The target was an antibiotic biosynthesis monooxygenase family protein from Streptomyces.

Target sequence: MAVFTTVRTEDQSGYSETNARMEDLVKGVPGYLGMDHAQTPGGLGITVGYFRDADALTRWRTDAEHRAAQQRGRDEWYQSYTLHVAKVERRSGFTREFAKADVPESPAVD

Starting nanobody, numbered sequentially along its chain: QVQLQESGGGLVQPGGSLRLSCAASGRTDDFAIDGWFRQAPGKGREFVASIGPSGGYKDYTDSVKGRFTISRDNAKNTMYLQMNNLKPEDTATYYCAREELTGWPYSRDNYLHWGQGTQVTVSS

Structure prediction before any mutation:
Amino acid sequence: MAVFTTVRTEDQSGYSETNARMEDLVKGVPGYLGMDHAQTPGGLGITVGYFRDADALTRWRTDAEHRAAQQRGRDEWYQSYTLHVAKVERRSGFTREFAKADVPESPAVD
Amino acid sequence: QVQLQESGGGLVQPGGSLRLSCAASGRTDDFAIDGWFRQAPGKGREFVASIGPSGGYKDYTDSVKGRFTISRDNAKNTMYLQMNNLKPEDTATYYCAREELTGWPYSRDNYLHWGQGTQVTVSS
């Protein structure tokens, strides 16, 4: 997984459009598994991208449109950022569906 | 720090083959992209090929596609460049290099670790 933590500048012109393009583009990357994003009122943003392996992440890192968006972010949108890359050793989750029903123990195996 | 050492260069006739090796030592990064670059006399250093950390991602400059194959053996910390159907224009010093995951966007200009180079000469 890749964890991208940002503090944004005051000028966010074009950010929303570019971000929407990047979210659409990354869905086409072989081995992309999904992402989570959170923003705070103080301008701290965290994006977590999930990839099957390091080569899937490499395919995303080397994409020409993604590289251009990163450069524009470096030039215009980000006051600062950090990137952490880590191997996920374990995943689990919970989804509340109904007040009277439990989530089946292995519905996510497929 | 990672240290890189090339081997396998030499003199070969046009149409011949060579296999270059790049041995890495001290490596601890499982996310690095590795590559081969070359520099002919009087020219700048140019990209030849790159390989992802697990060996599934590969990229080549157009002039070597179909003739050169990049590969790696992570158990030996060694990257390879198989060069087939060599041409006089392939004559150069070949360098292996390693990119590190930094805060910068990926670029062929941001490789941080370099070997000393191995000479490949293709002549009749």

All structures and changes in binding described here were computed, and none was measured.

The first mutant changed the binder's Gly52 to Phe and Gly103 to Ala, and was expected to hurt binding relative to the starting design, the initial baseline. Gly52 in CDR2 had grazed the target's Asp55 and Thr58, while Gly103 in CDR3 had made a backbone hydrogen bond to its Tyr81. The mutant could not be placed reliably, and either new side chain may have lacked room.

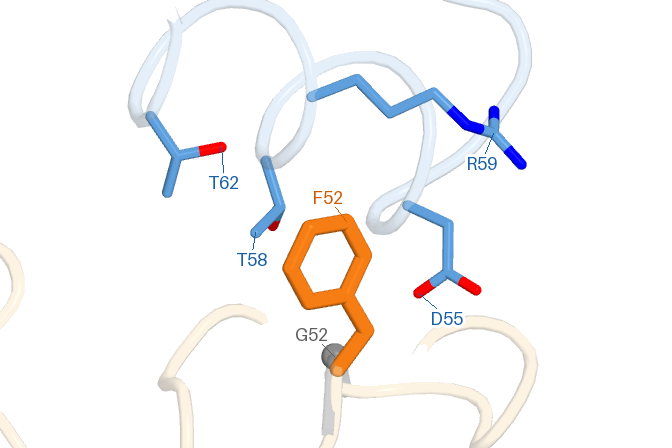
Gly52 to Phe near the target's Asp55, Thr58, Arg59 and Thr62, with the old residue gray, the new one orange and the target's residues blue. Only one of the repeated predictions is pictured each time, with dashes for its possible hydrogen bonds; some don't hold up in repeat predictions, and the text doesn't count them.

Tyr57 to Lys with Thr102 to Asn was expected to hurt badly. The binder's Tyr57 had rested against a target helix at Asp55, Thr58 and Thr62, whereas Thr102 had no lasting contact. No dependable complex emerged. Losing the broad aromatic ring was a plausible cause, though the substitutions were not separated.

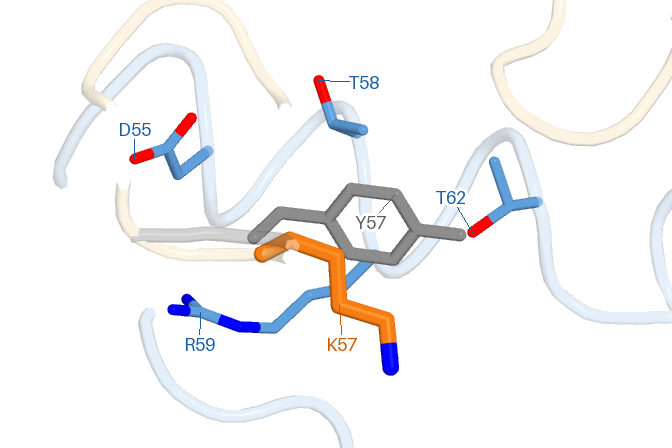
Tyr57 to Lys, overlaid on the baseline pose beside the target's Asp55, Thr58, Arg59 and Thr62.

Combining Gly52 to Asp with Glu99 to Ser was also expected to hurt greatly, and left the binding position uncertain. Serine could not reproduce the salt bridge from the binder's Glu99 to the target's Arg61, and Asp52 would have brought negative charge toward the target's Asp55. Either could have mattered.

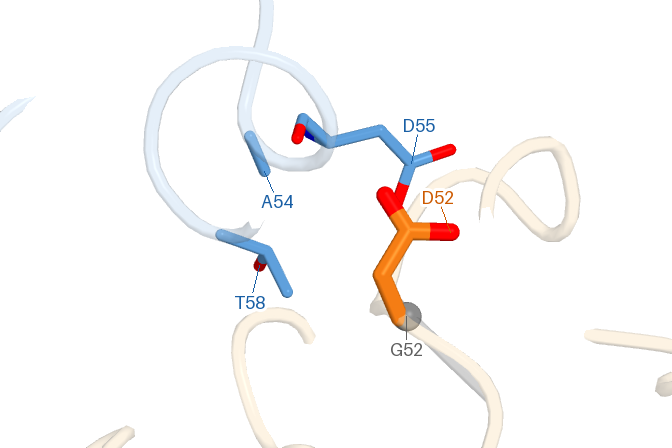
Gly52 to Asp, overlaid on the baseline pose near the target's Ala54, Asp55 and Thr58.

Pro53 to Val with Leu101 to Pro was expected to hurt. The binder's Pro53 had sat against the target's Ala54, and Leu101 had brushed its Arg61. With no reliable placement, the cause stayed open, but proline restricts the backbone, so removing one and adding another may have reshaped CDR2 or CDR3.

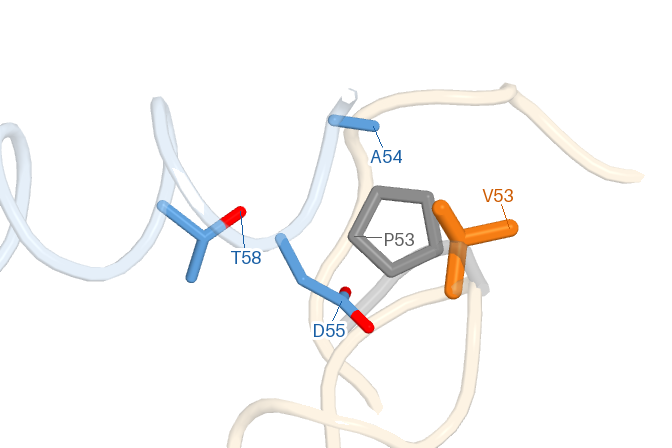
Pro53 to Val near the target's Ala54, Asp55 and Thr58.

On its own, Thr102 to Tyr in CDR3 was expected to hurt severely. The threonine had held no steady contact, and the mutant gave no trustworthy complex, so the contacts offered no explanation.

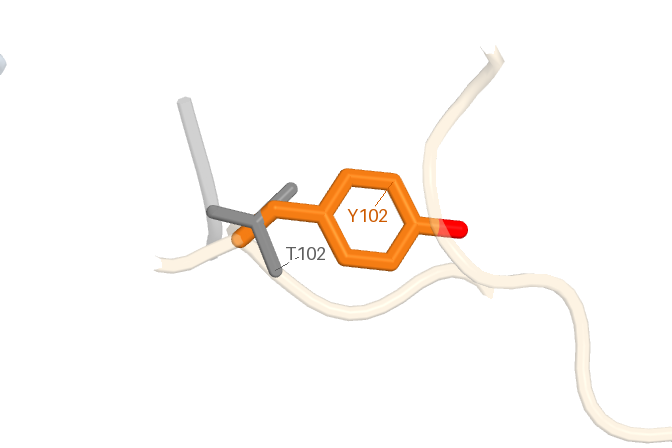
Thr102 to Tyr, with no target residue close enough to draw.

Tyr57 to Asp and Tyr106 to Trp were together expected to hurt, and the mutant's placement was unresolved. Both binder tyrosines had touched the target's Thr62, with Tyr106 also lying against its Arg67. Aspartate offered much less surface and tryptophan needed more space, but their effects could not be told apart.

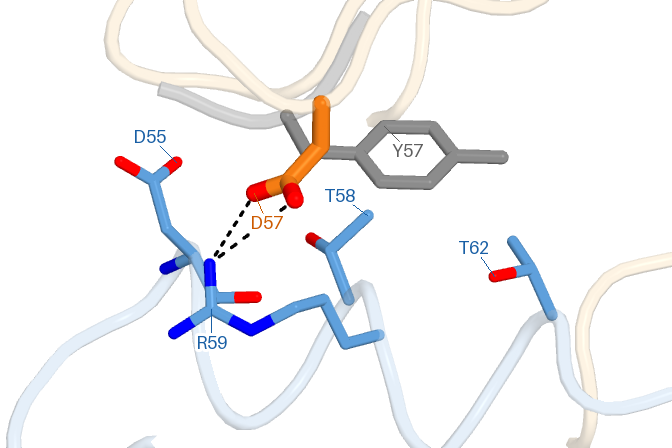
Tyr57 to Asp beside the target's Asp55, Thr58, Arg59 and Thr62.

The mutant carrying Gly52 to His and Tyr57 to Leu was expected to hurt considerably, again without a credible complex. Both positions had faced the target's Asp55 and Thr58. Histidine may have crowded that helix, while leucine, though hydrophobic, lacked tyrosine's flat ring and hydroxyl.

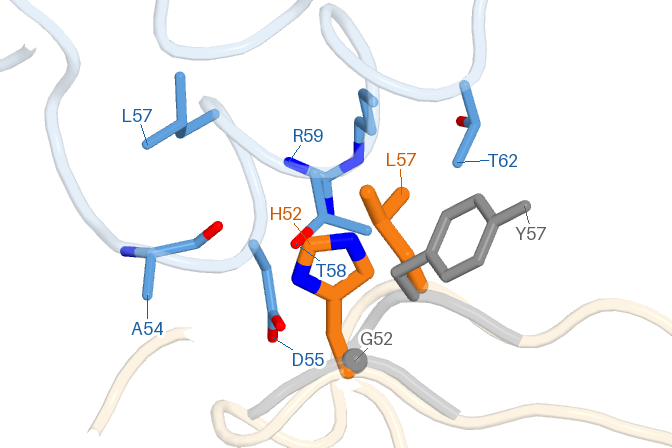
Tyr57 to Leu and Gly52 to His, overlaid on the baseline pose near the target's Ala54, Asp55, Leu57, Thr58, Arg59 and Thr62.

Phe31 to Tyr, paired with Tyr57 to Gln, was expected to hurt a great deal. Phe31 in CDR1 had covered the target's Ala54, Val85 and Ala86, a nonpolar patch that might not welcome a hydroxyl. However, the mutant could not be positioned with confidence, and the loss of Tyr57 might have sufficed.

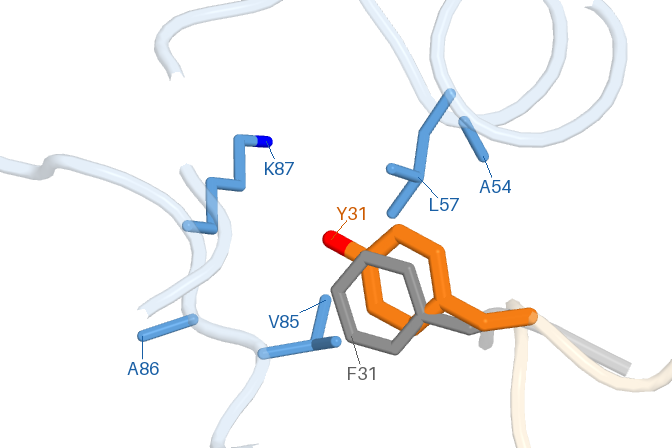
Phe31 to Tyr near the target's Ala54, Leu57, Val85, Ala86 and Lys87.

Ile33 to Leu with Gly56 to Asp was expected to help, and this mutant became the baseline. Leu33 in CDR1 kept isoleucine's contact with the target's Thr58. Asp56 in CDR2 retained the backbone hydrogen bond to the target's Asp55 and now also leaned against it, despite the like charges of the target's Asp53 and Asp55. The binder's Ser54 gained a hydrogen bond to Asp55, and its Tyr106 reached the target's Arg61. A closer fit may have outweighed the repulsion, but neither substitution could be credited alone.

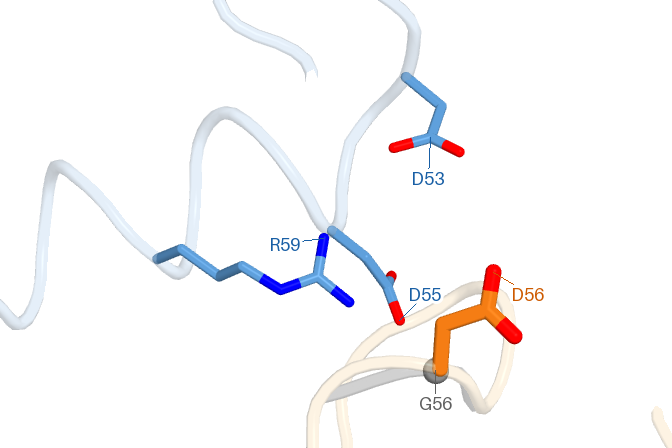
Gly56 to Asp near the target's Asp53, Asp55 and Arg59.

Gly103 to Val with Ser107 to Pro was expected to hurt sharply. In the new baseline, the backbone of the binder's Gly103 had hydrogen-bonded to the target's Arg74 and Tyr81, and Ser107 had skimmed its Arg67. No reliable arrangement was found, perhaps because branched valine or rigid proline denied CDR3 the shape it needed.

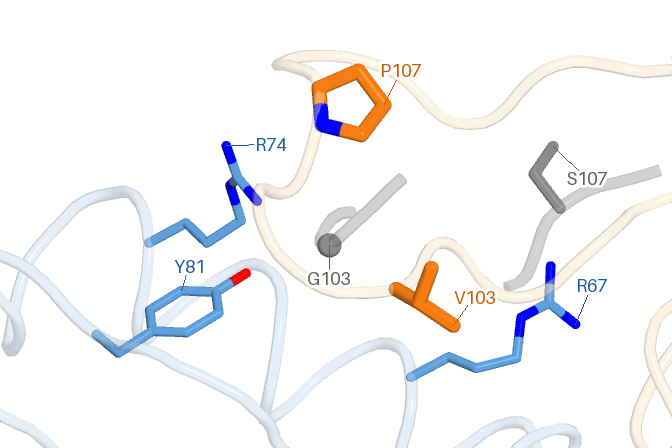
Gly103 to Val and Ser107 to Pro, overlaid on the baseline pose near the target's Arg67, Arg74 and Tyr81.

The single substitution Ser54 to Gly was expected to help, and it was carried forward. The binder's Gly54 kept the backbone hydrogen bond to the target's Asp55, although the side-chain bond vanished, as did the contact between the binder's Tyr106 and the target's Arg61. Lost contacts did not explain a gain. Glycine may have allowed a more comfortable CDR2 turn.

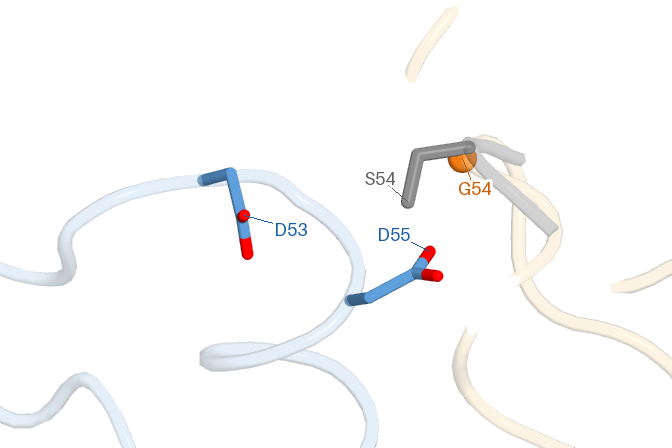
Ser54 to Gly near the target's Asp53 and Asp55.

Thr102 to Tyr, repeated on this baseline, was expected to hurt. Like the threonine, the tyrosine found no stable partner. The binder's Leu101 gained contacts with the target's Arg61 and Val85, and its Trp104 hydrogen-bonded to the target's Gln70, but these additions did not account for a loss.

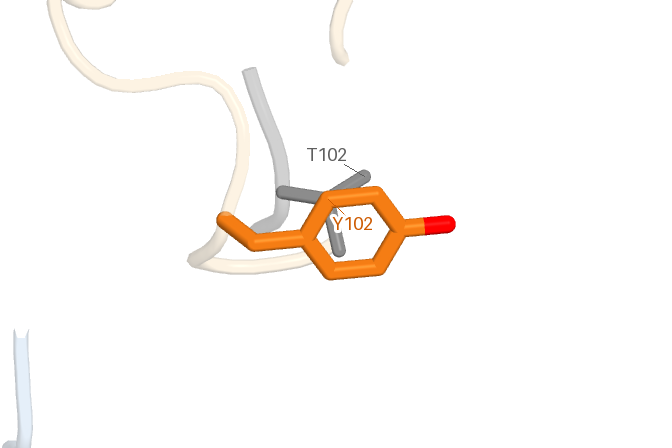
Thr102 to Tyr, with no target residue within drawing range.

Asp30 to Glu in CDR1 was expected to make little difference, so the baseline stayed. Both side chains only grazed the target's Ala54, and the longer glutamate also brushed its Lys87. The charge was conserved and no firm contact was added.

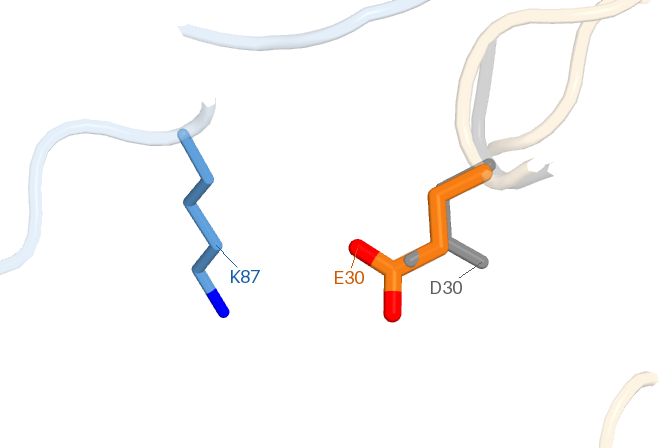
Asp30 to Glu near the target's Lys87.

Thr102 to Tyr together with Leu112 to Asp was expected to help, and both entered the baseline. The binder's Tyr102 now nestled against the target's Leu57, Arg61, Leu83 and Val85, a largely hydrophobic surface suited to a ring. Its Gly103 gained a backbone hydrogen bond to Arg61, and its Trp104 reached the target's Phe4 and His66. Position 112 in CDR3 had no steady target contact before or after. Yet tyrosine alone had been expected to hurt on the same baseline, so Asp112 made the difference, possibly by favoring a loop shape that presented the ring. Asp112 was never tried without Tyr102.

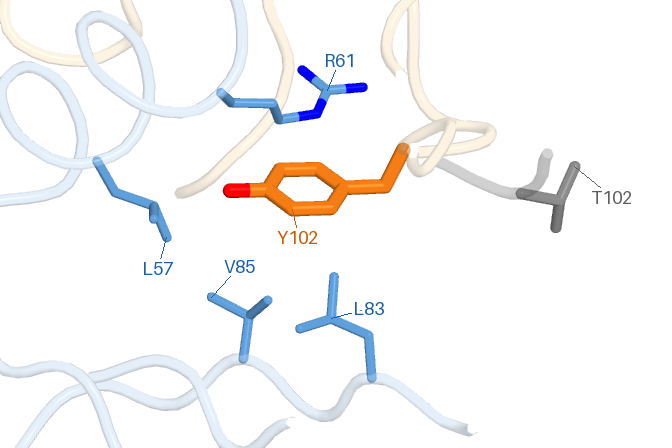
Thr102 to Tyr beside the target's Leu57, Arg61, Leu83 and Val85, with the old binder overlaid on the new pose.

Changing Tyr106 to Lys was expected to hurt heavily. The binder's tyrosine had lain against the target's Arg61, Thr62 and Arg67, with a backbone hydrogen bond to Arg67, whereas lysine held no lasting contact. The binder's Tyr102 also lost Arg61 and Val85, which its Leu101 took up, and Gly103 lost its bond to Arg61. A positive charge probably suited these arginines poorly, and the ring seemed to have supported the surrounding loop.

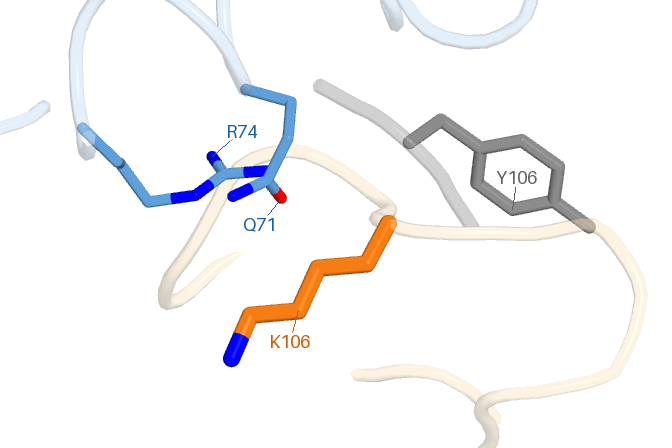
Tyr106 to Lys near the target's Gln71 and Arg74, with the old binder overlaid on the new pose.

Tyr57 to Asp, this time alone, was expected to hurt substantially and gave no dependable complex. The binder's tyrosine had spanned the target's Asp55, Thr58, Arg59 and Thr62, hydrogen-bonding to Thr62 and, through its backbone, to Asp55. This mutant isolated the position's importance. The earlier paired mutants with Lys, Asp, Leu or Gln were consistent with a need for the ring and hydroxyl.

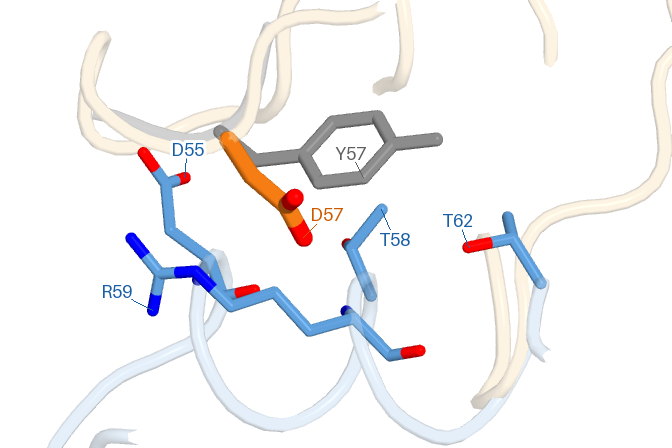
Tyr57 to Asp, overlaid on the baseline pose beside the target's Asp55, Thr58, Arg59 and Thr62.

Asp56 to Glu with Tyr102 to Asn was expected to hurt by a wide margin. The binder's Glu56 kept the backbone bond and the like-charge neighbors but no longer rested against the target's Asp55, and Asn102 lost all of tyrosine's contacts. The binder's Phe31, Gly103 and Trp104 lost the target's Ala86, Arg61 and Phe4, respectively. New contacts, including a salt bridge from the binder's Glu99 to the target's Arg67, apparently did not compensate. Uncovering the hydrophobic patch was a likely contributor, though not an isolated one.

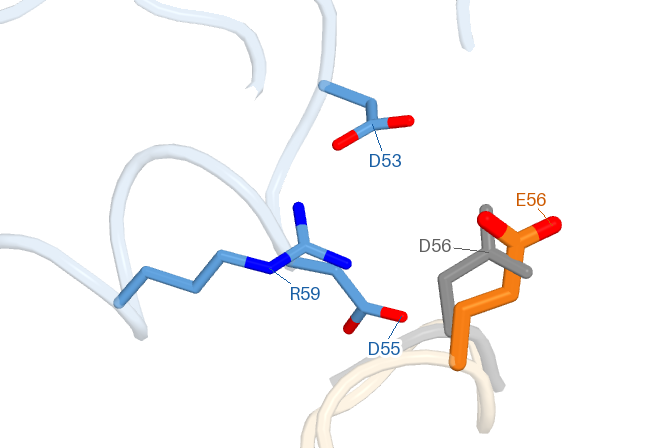
Asp56 to Glu near the target's Asp53, Asp55 and Arg59.

Asp30 to Asn was expected to hurt. Both binder residues made only glancing contact with the target's Ala54, so the contacts gave no reason. Since glutamate had been tolerated, negative charge may have mattered, perhaps through attraction to the target's nearby Lys87.

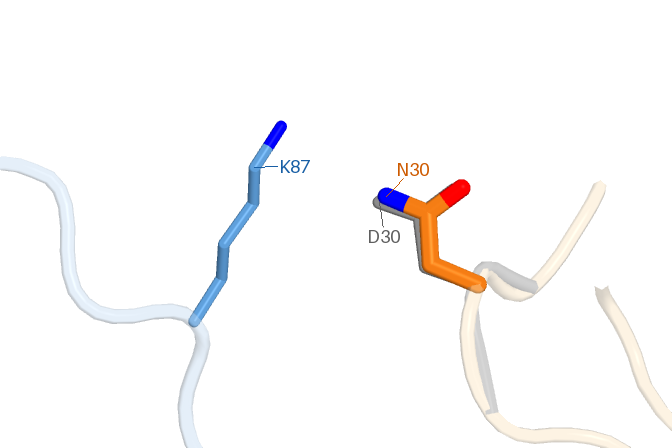
Asp30 to Asn near the target's Lys87.

The best design carried Ile33 to Leu, Ser54 to Gly, Gly56 to Asp, Thr102 to Tyr and Leu112 to Asp. Together they were expected to help greatly relative to the start, although the modelled interface was only moderately certain.

Final sequence: QVQLQESGGGLVQPGGSLRLSCAASGRTDDFALDGWFRQAPGKGREFVASIGPGGDYKDYTDSVKGRFTISRDNAKNTMYLQMNNLKPEDTATYYCAREELYGWPYSRDNYDHWGQGTQVTVSS

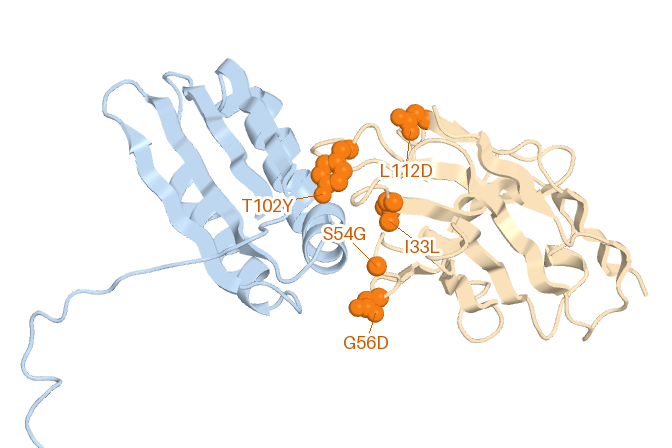
The whole final complex, with the target pale blue, the binder pale orange and side chains differing from the start as orange spheres.

For this target, the predictions favored aromatic side chains across the interface. The clearest cases were the binder's Tyr57, along the target helix from Asp55 to Thr62, and its Tyr106, against the target's Arg61, Thr62 and Arg67. Tyr102 suited the target's Leu57, Leu83 and Val85, but was favored only alongside Asp112. The binder's Phe31 covered the target's Ala54, Val85 and Ala86, while its Trp104 and Pro105 met the helix around Gln70, though these were not tested individually. The preferred CDR2 had glycine at 54 and offered backbone hydrogen bonds to the target's Asp55, with Asp56 accepted in company with Leu33. The binder's Glu99 paired with the target's Arg61, and an acidic side chain was preferred at binder position 30.

The predictions argued against replacing Tyr57, putting lysine at 106 or neutralizing position 30. With less certainty, because the evidence came from paired substitutions, they also disfavored enlarging Gly52 or Gly103, removing Glu99 or the ring at 102, and adding or removing prolines in the binding loops.